# Nanobody variants against a DUF2116 family Zn-ribbon protein

The binder covered a mostly helical surface of the DUF2116 family Zn-ribbon domain-containing protein from a Rikenellaceae bacterium, where glutamates lay beside exposed leucine and methionine side chains. All structures and effects on binding described here came from prediction, and none was measured.

Target sequence: MRTKKQTKCYCLECGTELTGRKGKKFCNTDCKNKYNNRKNQTIRRYKEETINRLSRNYEILESLLMEKLPNMGLKELNSLGFDDNCFTIRTKENHGHDTRCCFDISYDITSNKIFNIKRKSLTKD

Starting nanobody: QVQLQESGGGLVQAGGSLRLSCAASGSIGRIKSAGWYRQAPGKQREFVAISVIPGSAAAGSVKGRFTISRDNAKNTVYLQMNSLEPEDTAVYYCNVWIGRVKYWGQGTQVTVSA

Predicted structure:
């Protein structure tokens, strides 16, 4: 029997000392699954936070589109809860004038206002 | 199936306040957005305020004086109008979006005397 006390490996989930070569991470499949499931839940939470910010912007943009408002001041837009740092695509950038998308809705935005709100499919034909 | 009843209009002196109500009844789903518009004689209908819960906004000409709010338990939309001016005289209309359908009220007259 050769015991290697200098090779101290512990299960990443339960902390039990592992027997075997360096690099072993889990004592069994249950511990591996628990560890991975907790890690995946954390990743899912980060993604959900971003999706929620995009979804709020989309709801606001869709309401403005449905009301056919030609423009809105940025202060008023922010009062609706719009997050002007959150979009899916920037299609054009020209010194203080962006064209952006939130999913399938495009819009123009400057430091002062939002305008030209449209569905992308209506503008690509 | 959805009916809107507006109330709270009338005659008020400059500097006064009014609270307009727009009650939605019938088989009502979630109100997606709600708004107020106004039309003075000889003018086009103009935007006054919009609510997309939890946020709201008002037109620049009434910002700080008019506030839109909602009571979802009563399915009612409000417009609080403070510091009224004669230039605010108009017929005020509410609208709501429920599902994919837009509903309008019949309008309520607001008259602000000097």
């Amino acid at each position: 029997m050769r015991t290697k006390k200098q090779t101290k490996c512990y299960c990443l989930e339960c902390g039990t000392e592992l027997t075997g070569r360096k690099g072993k991470k889990f004592c069994n499949t249950d511990c591996k699954n628990k560890y991975n499931n907790r890690k995946n839940q954390t990743i899912r939470r980060y993604k959900e936070e971003t999706i929620n910010r995009l979804s709020r912007n989309y709801e606001i943009l869709e309401s403005l589109l449905m009301e056919k408002l030609p423009n809105m001041g940025l202060k008023e837009l922010n009062s609706l809860g719009f997050d002007d740092n959150c979009f899916t695509i920037r299609t054009k950038e020209n010194h203080g004038h962006d064209t952006r998308c939130c999913f399938d809705i495009s819009y123009d935005i400057t430091s002062n206002k939002i305008f030209n709100i449209k569905r992308k499919s209506l503008t690509k034909d | 199936q959805v009916q809107l009843q507006e109330s709270g209009g009338g005659l008020v002196q400059a500097g006064g306040s009014l609270r307009l109500s727009c009650a939605a009844s019938g088989s009502i789903g979630r109100i997606k957005s709600a708004g107020w518009y106004r039309q003075a004689p000889g003018k086009q209908r103009e935007f006054v305020a919009i609510s997309v819960i939890p946020g709201s906004a008002a037109a620049g000409s009434v910002k700080g004086r008019f506030t839109i709010s909602r009571d979802n338990a009563k399915n009612t939309v409000y417009l609080q109008m403070n510091s009224l001016e004669p230039e605010d005289t108009a017929v005020y209309y509410c609208n709501v979006w429920i599902g994919r359908v837009k509903y309008w009220g019949q309008g309520t007259q607001v008259t602000v005397s000097a």

Numbering runs sequentially along each chain, without an antibody scheme. Residues belong to the binder unless marked as the target's.

Variant 1. The edits were Gly55 to Leu, Ala57 to Ser and Ala58 to Tyr in CDR2, and Lys102 to Arg in CDR3. Gly55 had grazed target Ser79 and Leu80, Ala57 had rested on target Glu76 and Leu80, and Ala58 had brushed that glutamate. Lys102 had formed a salt bridge with target Glu67. The model suggested looser binding than for the starting design. It found no reliable pose, so crowding by the larger CDR2 side chains was only a possible explanation.

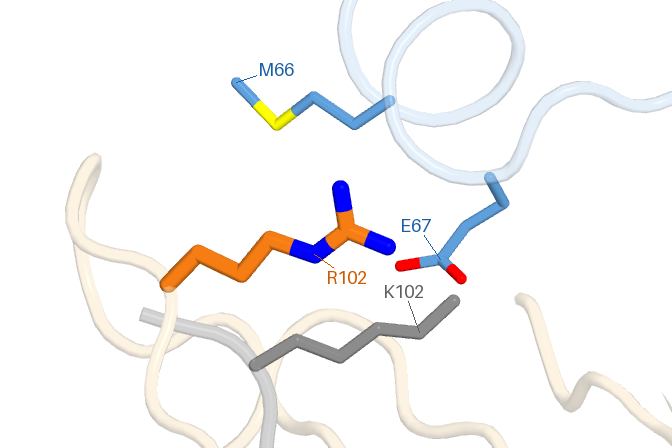
Lys102 to Arg beside target Met66 and Glu67, with the old side chain gray, the new one orange and target residues blue. The close-ups each come from a single predicted structure, whose polar contacts are dashed; the text goes by what most predictions agree on, which may be fewer bonds.

Variant 2. Arg30 went to Leu in CDR1, and Ile50 to Val, Ser56 to Arg and Ala57 to Thr in CDR2. Arg30 had barely reached target Glu59, Ile50 and Ala57 had lain against target Leu80, and Ser56 had shared a backbone hydrogen bond with target Ser79. With the start as baseline, predicted affinity fell. The complex was too uncertain to read, though the edits may have disturbed the fit around target Leu80.

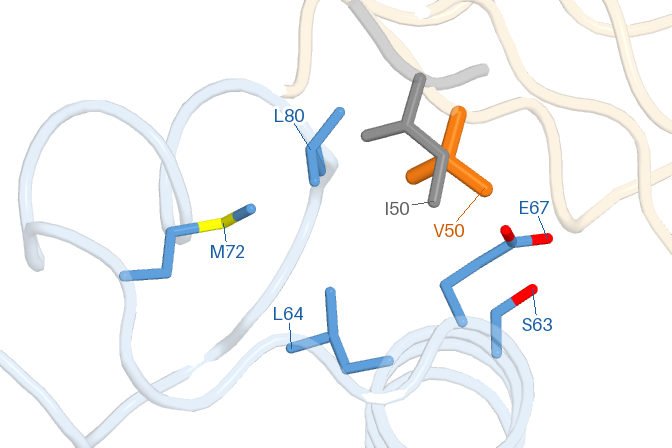
Ile50 to Val among target Ser63, Leu64, Glu67, Met72 and Leu80.

Variant 3. This variant combined Arg30 to Ser, Ser33 to Glu, Asn95 to Thr and Trp97 to Leu. Arg30 and Ser33 had made only marginal contacts. Asn95 and Trp97 in CDR3 had hydrogen-bonded to target Glu67, with Trp97 also covering target Met66. The computed guess was that these edits weakened binding. No dependable pose emerged, but replacing the glutamate's partners while bringing another acid near it was a plausible cause.

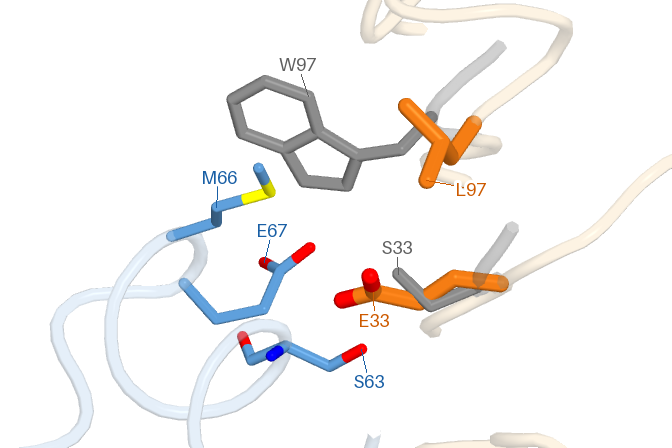
Ser33 to Glu and Trp97 to Leu, laid onto the earlier design's pose, with target Ser63, Met66 and Glu67.

Variant 4. The edits were Ser33 to Asn, Ile50 to Tyr, Ala57 to Ser and Asn95 to Ser. Ser33 had skimmed target Ser63 and Glu67, Ile50 and Ala57 had contacted target Leu80, and Asn95 had bonded to target Glu67. Calculations indicated that the set disfavored complex formation, and the starting design remained the best so far. The binder could not be placed with confidence. Tyrosine may have been too bulky, or Ser95 too short to reach the glutamate.

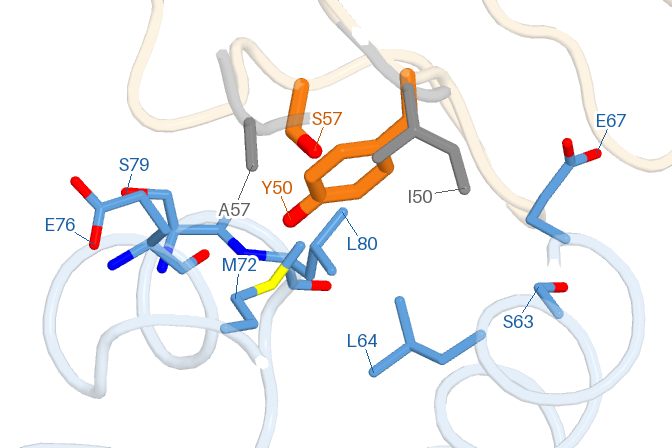
Ile50 to Tyr and Ala57 to Ser, laid onto the earlier design's pose, near target Glu67, Glu76 and Leu80.

Variant 5. Lys32 went to Arg, Gly35 to Ala, Pro54 to Ser and Trp97 to Phe. Lys32 had paired with target Glu62, and Trp97 had engaged target Met66 and Glu67, while Gly35 and Pro54 had no steady contact. After these edits the binder was predicted to bind far more tightly, and it became the best design so far. Arg32 bridged target Glu59 and Glu62 and leaned on target Met66. Ser54 met target Arg56 and hydrogen-bonded to the backbone of target Leu80, something proline's side chain cannot do. Phe97 lay against target Met66 and Glu67 without tryptophan's hydrogen bond, and Ala35 just reached that glutamate. Framework Tyr37 gained a bond to its backbone, while Val52 left target Glu59. The binder may have seated better overall, but no single edit could be credited.

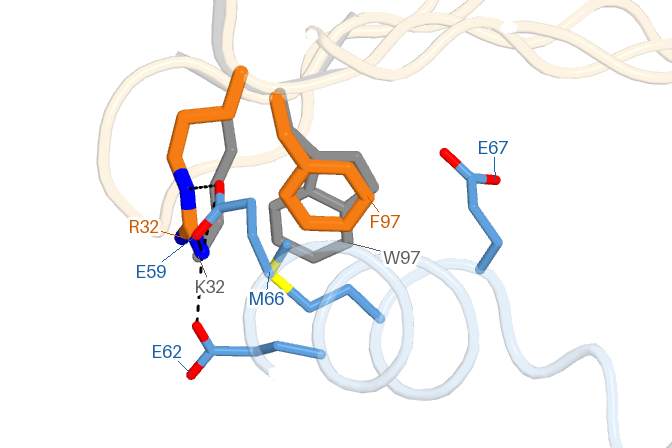
Lys32 to Arg and Trp97 to Phe with target Glu59, Glu62, Met66 and Glu67.

Variant 6. The only edit was Ile53 to Leu, at a CDR2 position with no steady target contact. The binder was expected to bind about equally well, and the edit was not kept. Leucine made no lasting contact either, which probably explained the tolerance. Arg32 slipped off target Met66 at no evident cost.

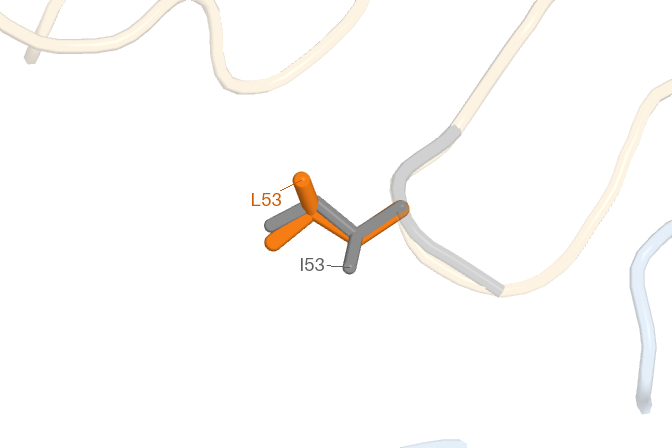
Ile53 to Leu, with no target residue close enough to draw.

Variant 7. The edits were Ala35 to Gln, Ser56 to Leu, Phe97 to Leu and Arg100 to Lys. Ala35 had grazed target Glu67, Ser56 had bonded to the backbone of target Ser79, Phe97 had covered target Met66 and Glu67, and Arg100 in CDR3 had paired with target Glu62. The model suggested much looser binding than for the best design so far. It gave no trustworthy pose. Glutamine may have crowded a tight spot, and leucine lacked the ring's broad packing face.

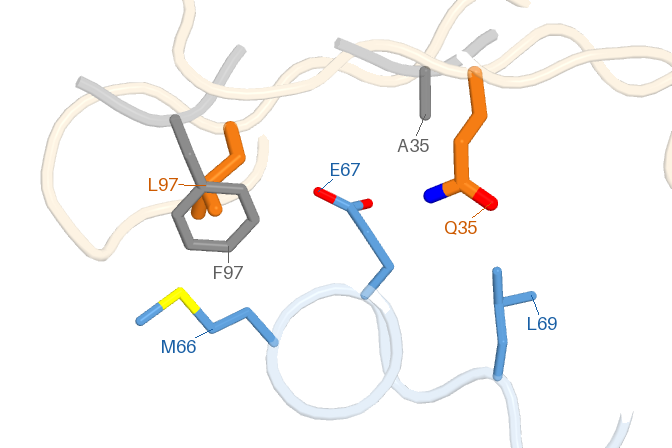
Phe97 to Leu and Ala35 to Gln near target Met66, Glu67 and Leu69.

Variant 8. Arg32, which had bridged target Glu59 and Glu62 and touched target Met66, went back to Lys. Predicted affinity stayed near baseline, and arginine was retained. Lysine kept only the bridge to target Glu62, while Ala35 settled against target Glu67. Either positive side chain seemed adequate, so arginine's extra contacts probably did not explain the gain in variant 5.

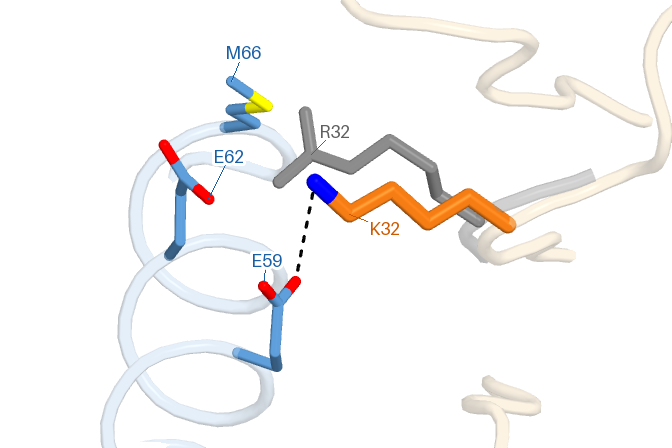
Arg32 to Lys facing target Glu59, Glu62 and Met66.

Variant 9. Ile50 went to Lys and Arg100 to Glu. Ile50 had sat against target Glu67 and Leu80, and Arg100 had formed a salt bridge with target Glu62. The computed guess was much weaker binding. No convincing pose remained, and either edit could have been responsible: one put a charge beside a leucine, and the other turned an attraction into a likely repulsion.

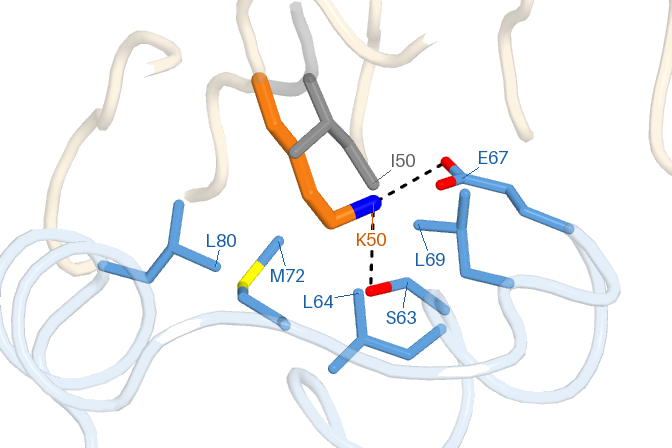
Ile50 to Lys among target Leu64, Glu67, Leu69, Met72 and Leu80.

Variant 10. This variant carried Ser54 to Val, Gly55 to Ser, Ser56 to Ala and Phe97 to Leu. Ser54 and Gly55 had hydrogen-bonded to the backbone of target Leu80, Ser56 to that of target Ser79, and Phe97 had packed against target Met66 and Glu67. Calculations indicated that complex formation was strongly disfavored. The pose was unresolved. Backbone bonds depend on loop shape, which these edits may have altered, though Leu97 had also accompanied earlier losses.

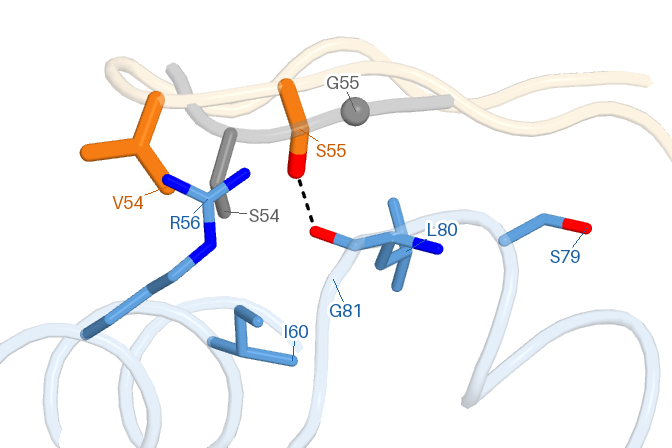
Ser54 to Val and Gly55 to Ser near target Arg56, Ser79, Leu80 and Gly81.

Variant 11. Asn95, a hydrogen-bond partner of target Glu67, went to His. Afterward the binder was predicted to bind more tightly, and it became the best design so far. Histidine kept that bond, while Ile50 lost its packing against target Leu80. The ring may have fitted the glutamate better, but the contacts did not explain the gain.

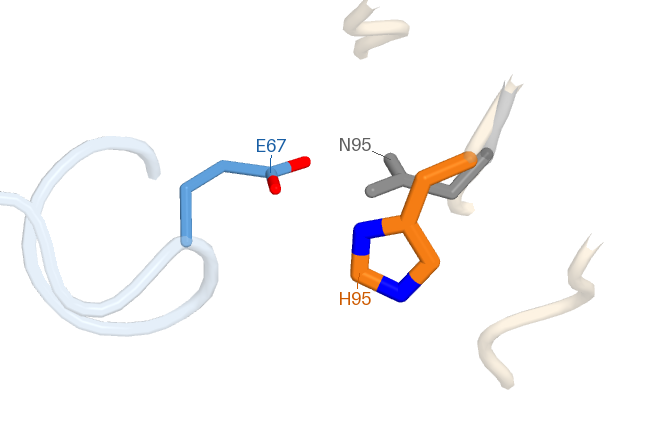
Asn95 to His beside target Glu67.

Variant 12. The edits were Ser33 to Glu, Ile50 to Phe, Ser54 to His and Ser56 to Asn. Ser33 had skimmed target Ser63, Met66 and Glu67, and Ile50 had lightly touched a patch including target Leu64, Met72 and Leu80. Ser54 and Ser56 had bonded to the target backbone. This binder was expected to bind far worse. It had no credible pose, perhaps because every edit added bulk and Glu33 again approached an acidic surface.

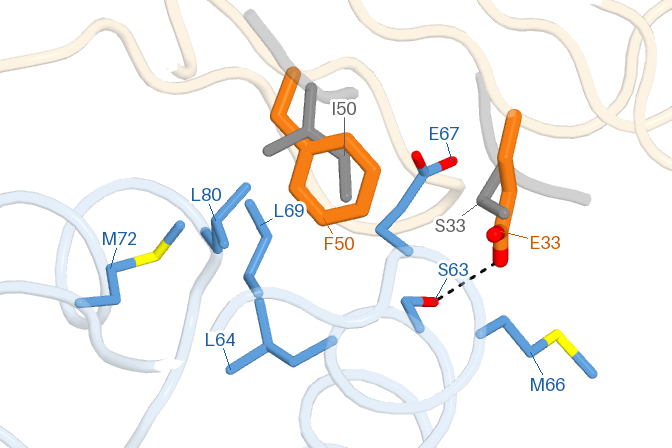
Ile50 to Phe and Ser33 to Glu near target Ser63, Met66, Glu67 and Leu80.

Variant 13. Ile53 went to Leu and Lys102 to Leu. Neither old residue had a steady target contact by then. The modeled complex suggested tighter binding, and both edits entered the best design so far. Leu102 packed against target Met66, while Leu53 still had no steady partner. Ser33 gained a hydrogen bond to target Ser63, His95 settled onto target Glu67, and Arg32 left target Met66. Since Leu53 alone had been neutral earlier, the hydrophobic contact from Leu102 was the likelier cause.

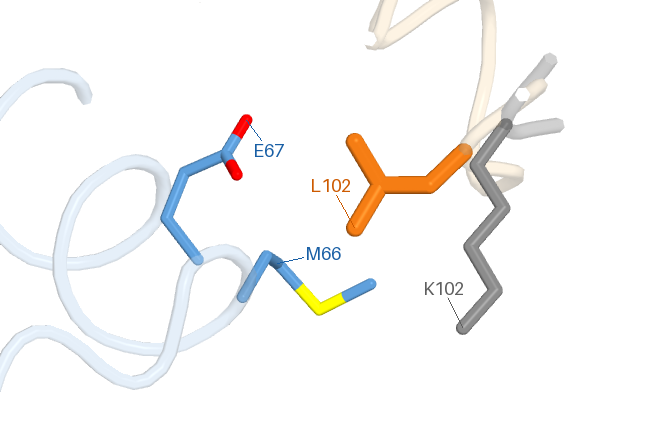
Lys102 to Leu with target Met66 and Glu67.

Variant 14. Ser54 went to Ala and His95 back to Asn. Serine had bonded to the backbone of target Leu80, and histidine had both bonded to and rested on target Glu67. Predicted affinity stayed about level, and neither edit was kept. Ala54 only brushed the target and Gly55 lost its backbone bond, but Asn95 still bonded to the glutamate. New packing by Ile50, Phe97 and Leu102, on target Leu80, Ser63 and Glu67 respectively, may have compensated. Neither Ser54 nor His95 appeared indispensable.

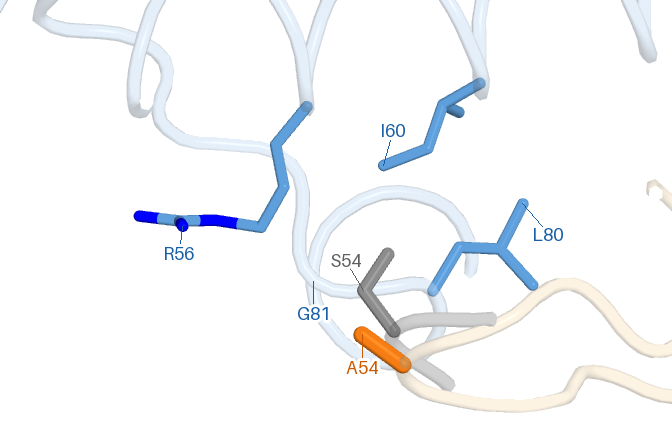
Ser54 to Ala near target Arg56, Ile60, Leu80 and Gly81.

Variant 15. The edits were Arg32 to Asn, Val52 to Ile, Gly55 to Pro and Ser56 to Ala. Arg32 had bridged target Glu59 and Glu62, Val52 had contacted target Leu80, and Gly55 and Ser56 had made backbone bonds to target Leu80 and Ser79. The computed guess was far weaker binding. Asn32 had no steady contact, and both Ser54 and Pro55, which lacks an amide hydrogen, no longer bonded to target Leu80. Tyr37 lost packing on target Glu67. Ala56 still bonded to target Ser79, Arg100 paired with target Glu62, and Ile52 and Pro55 added hydrophobic contact, but these apparently could not offset the losses.

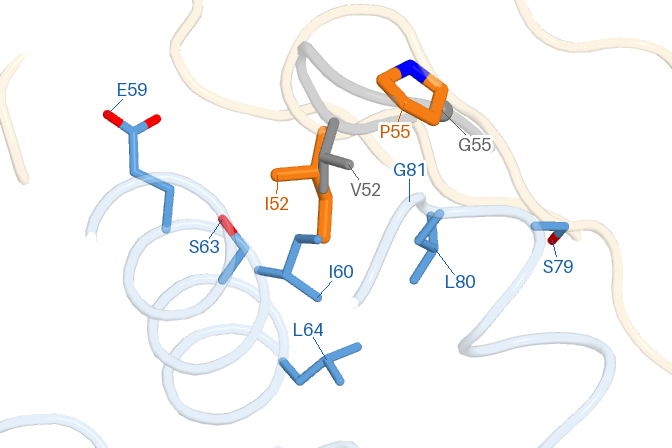
Val52 to Ile and Gly55 to Pro near target Ile60, Ser63, Ser79 and Leu80.

Variant 16. Ser54 went to Val and Gly55 to Leu. Both had hydrogen-bonded to the backbone of target Leu80. Calculations indicated that the pair strongly disfavored complex formation. Val54 had no steady contact, Leu55 merely rested on target Leu80, and Ser56 lost its backbone bond to target Ser79. Ile50 and Val52 gained packing, so the likely problem was a distorted loop whose hydrogen bonds mattered more than the added contact.

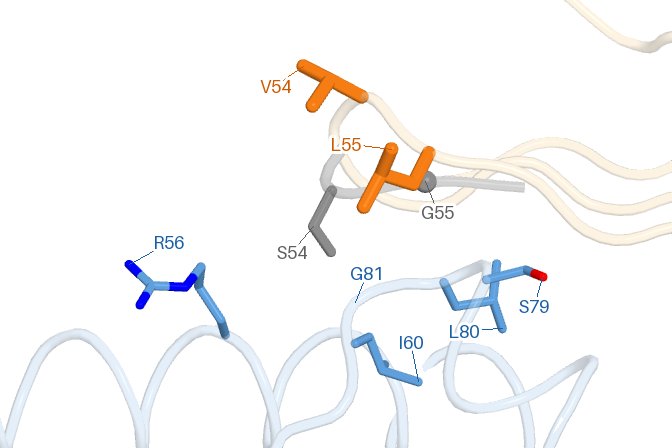
Gly55 to Leu and Ser54 to Val near target Arg56, Ser79, Leu80 and Gly81.

The best design overall was variant 13, which differed from the start by Arg32, Ala35, Leu53, Ser54, His95, Phe97 and Leu102. It was predicted to bind far better than the start, with a moderately confident interface.

Final nanobody: QVQLQESGGGLVQAGGSLRLSCAASGSIGRIRSAAWYRQAPGKQREFVAISVLSGSAAAGSVKGRFTISRDNAKNTVYLQMNSLEPEDTAVYYCHVFIGRVLYWGQGTQVTVSA

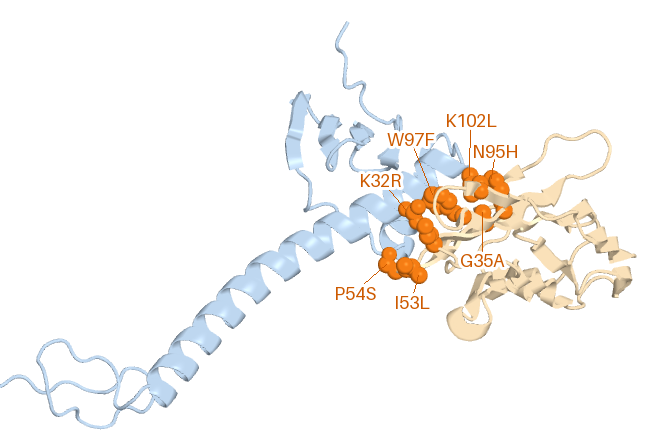
The final complex, with the target pale blue, the binder pale orange and side chains that differ from the start as orange spheres.

The predictions favored a positive side chain at binder position 32 facing target Glu62, and hydrogen-bond donors around target Glu67, supplied by Tyr37 and by His95 or Asn95. They favored an aromatic ring at 97 and leucine at 102 over target Met66. In CDR2 they favored small residues, Ser or Ala at 54 followed by Gly55 and Ser56, against the backbone of target Ser79 and Leu80, with Val52 and Ala57 packing on that leucine. Ser33 bonded to target Ser63, and the unedited framework residues Phe47 and Lys63 met target Leu69 and Glu76.

The changes to avoid were acids at 33 or 100, leucine at 97, bulk at 35 or 54, and replacements of Ile50, Gly55, Ser56 or Ala57. Each appeared only alongside other edits, so these cautions remained inferences.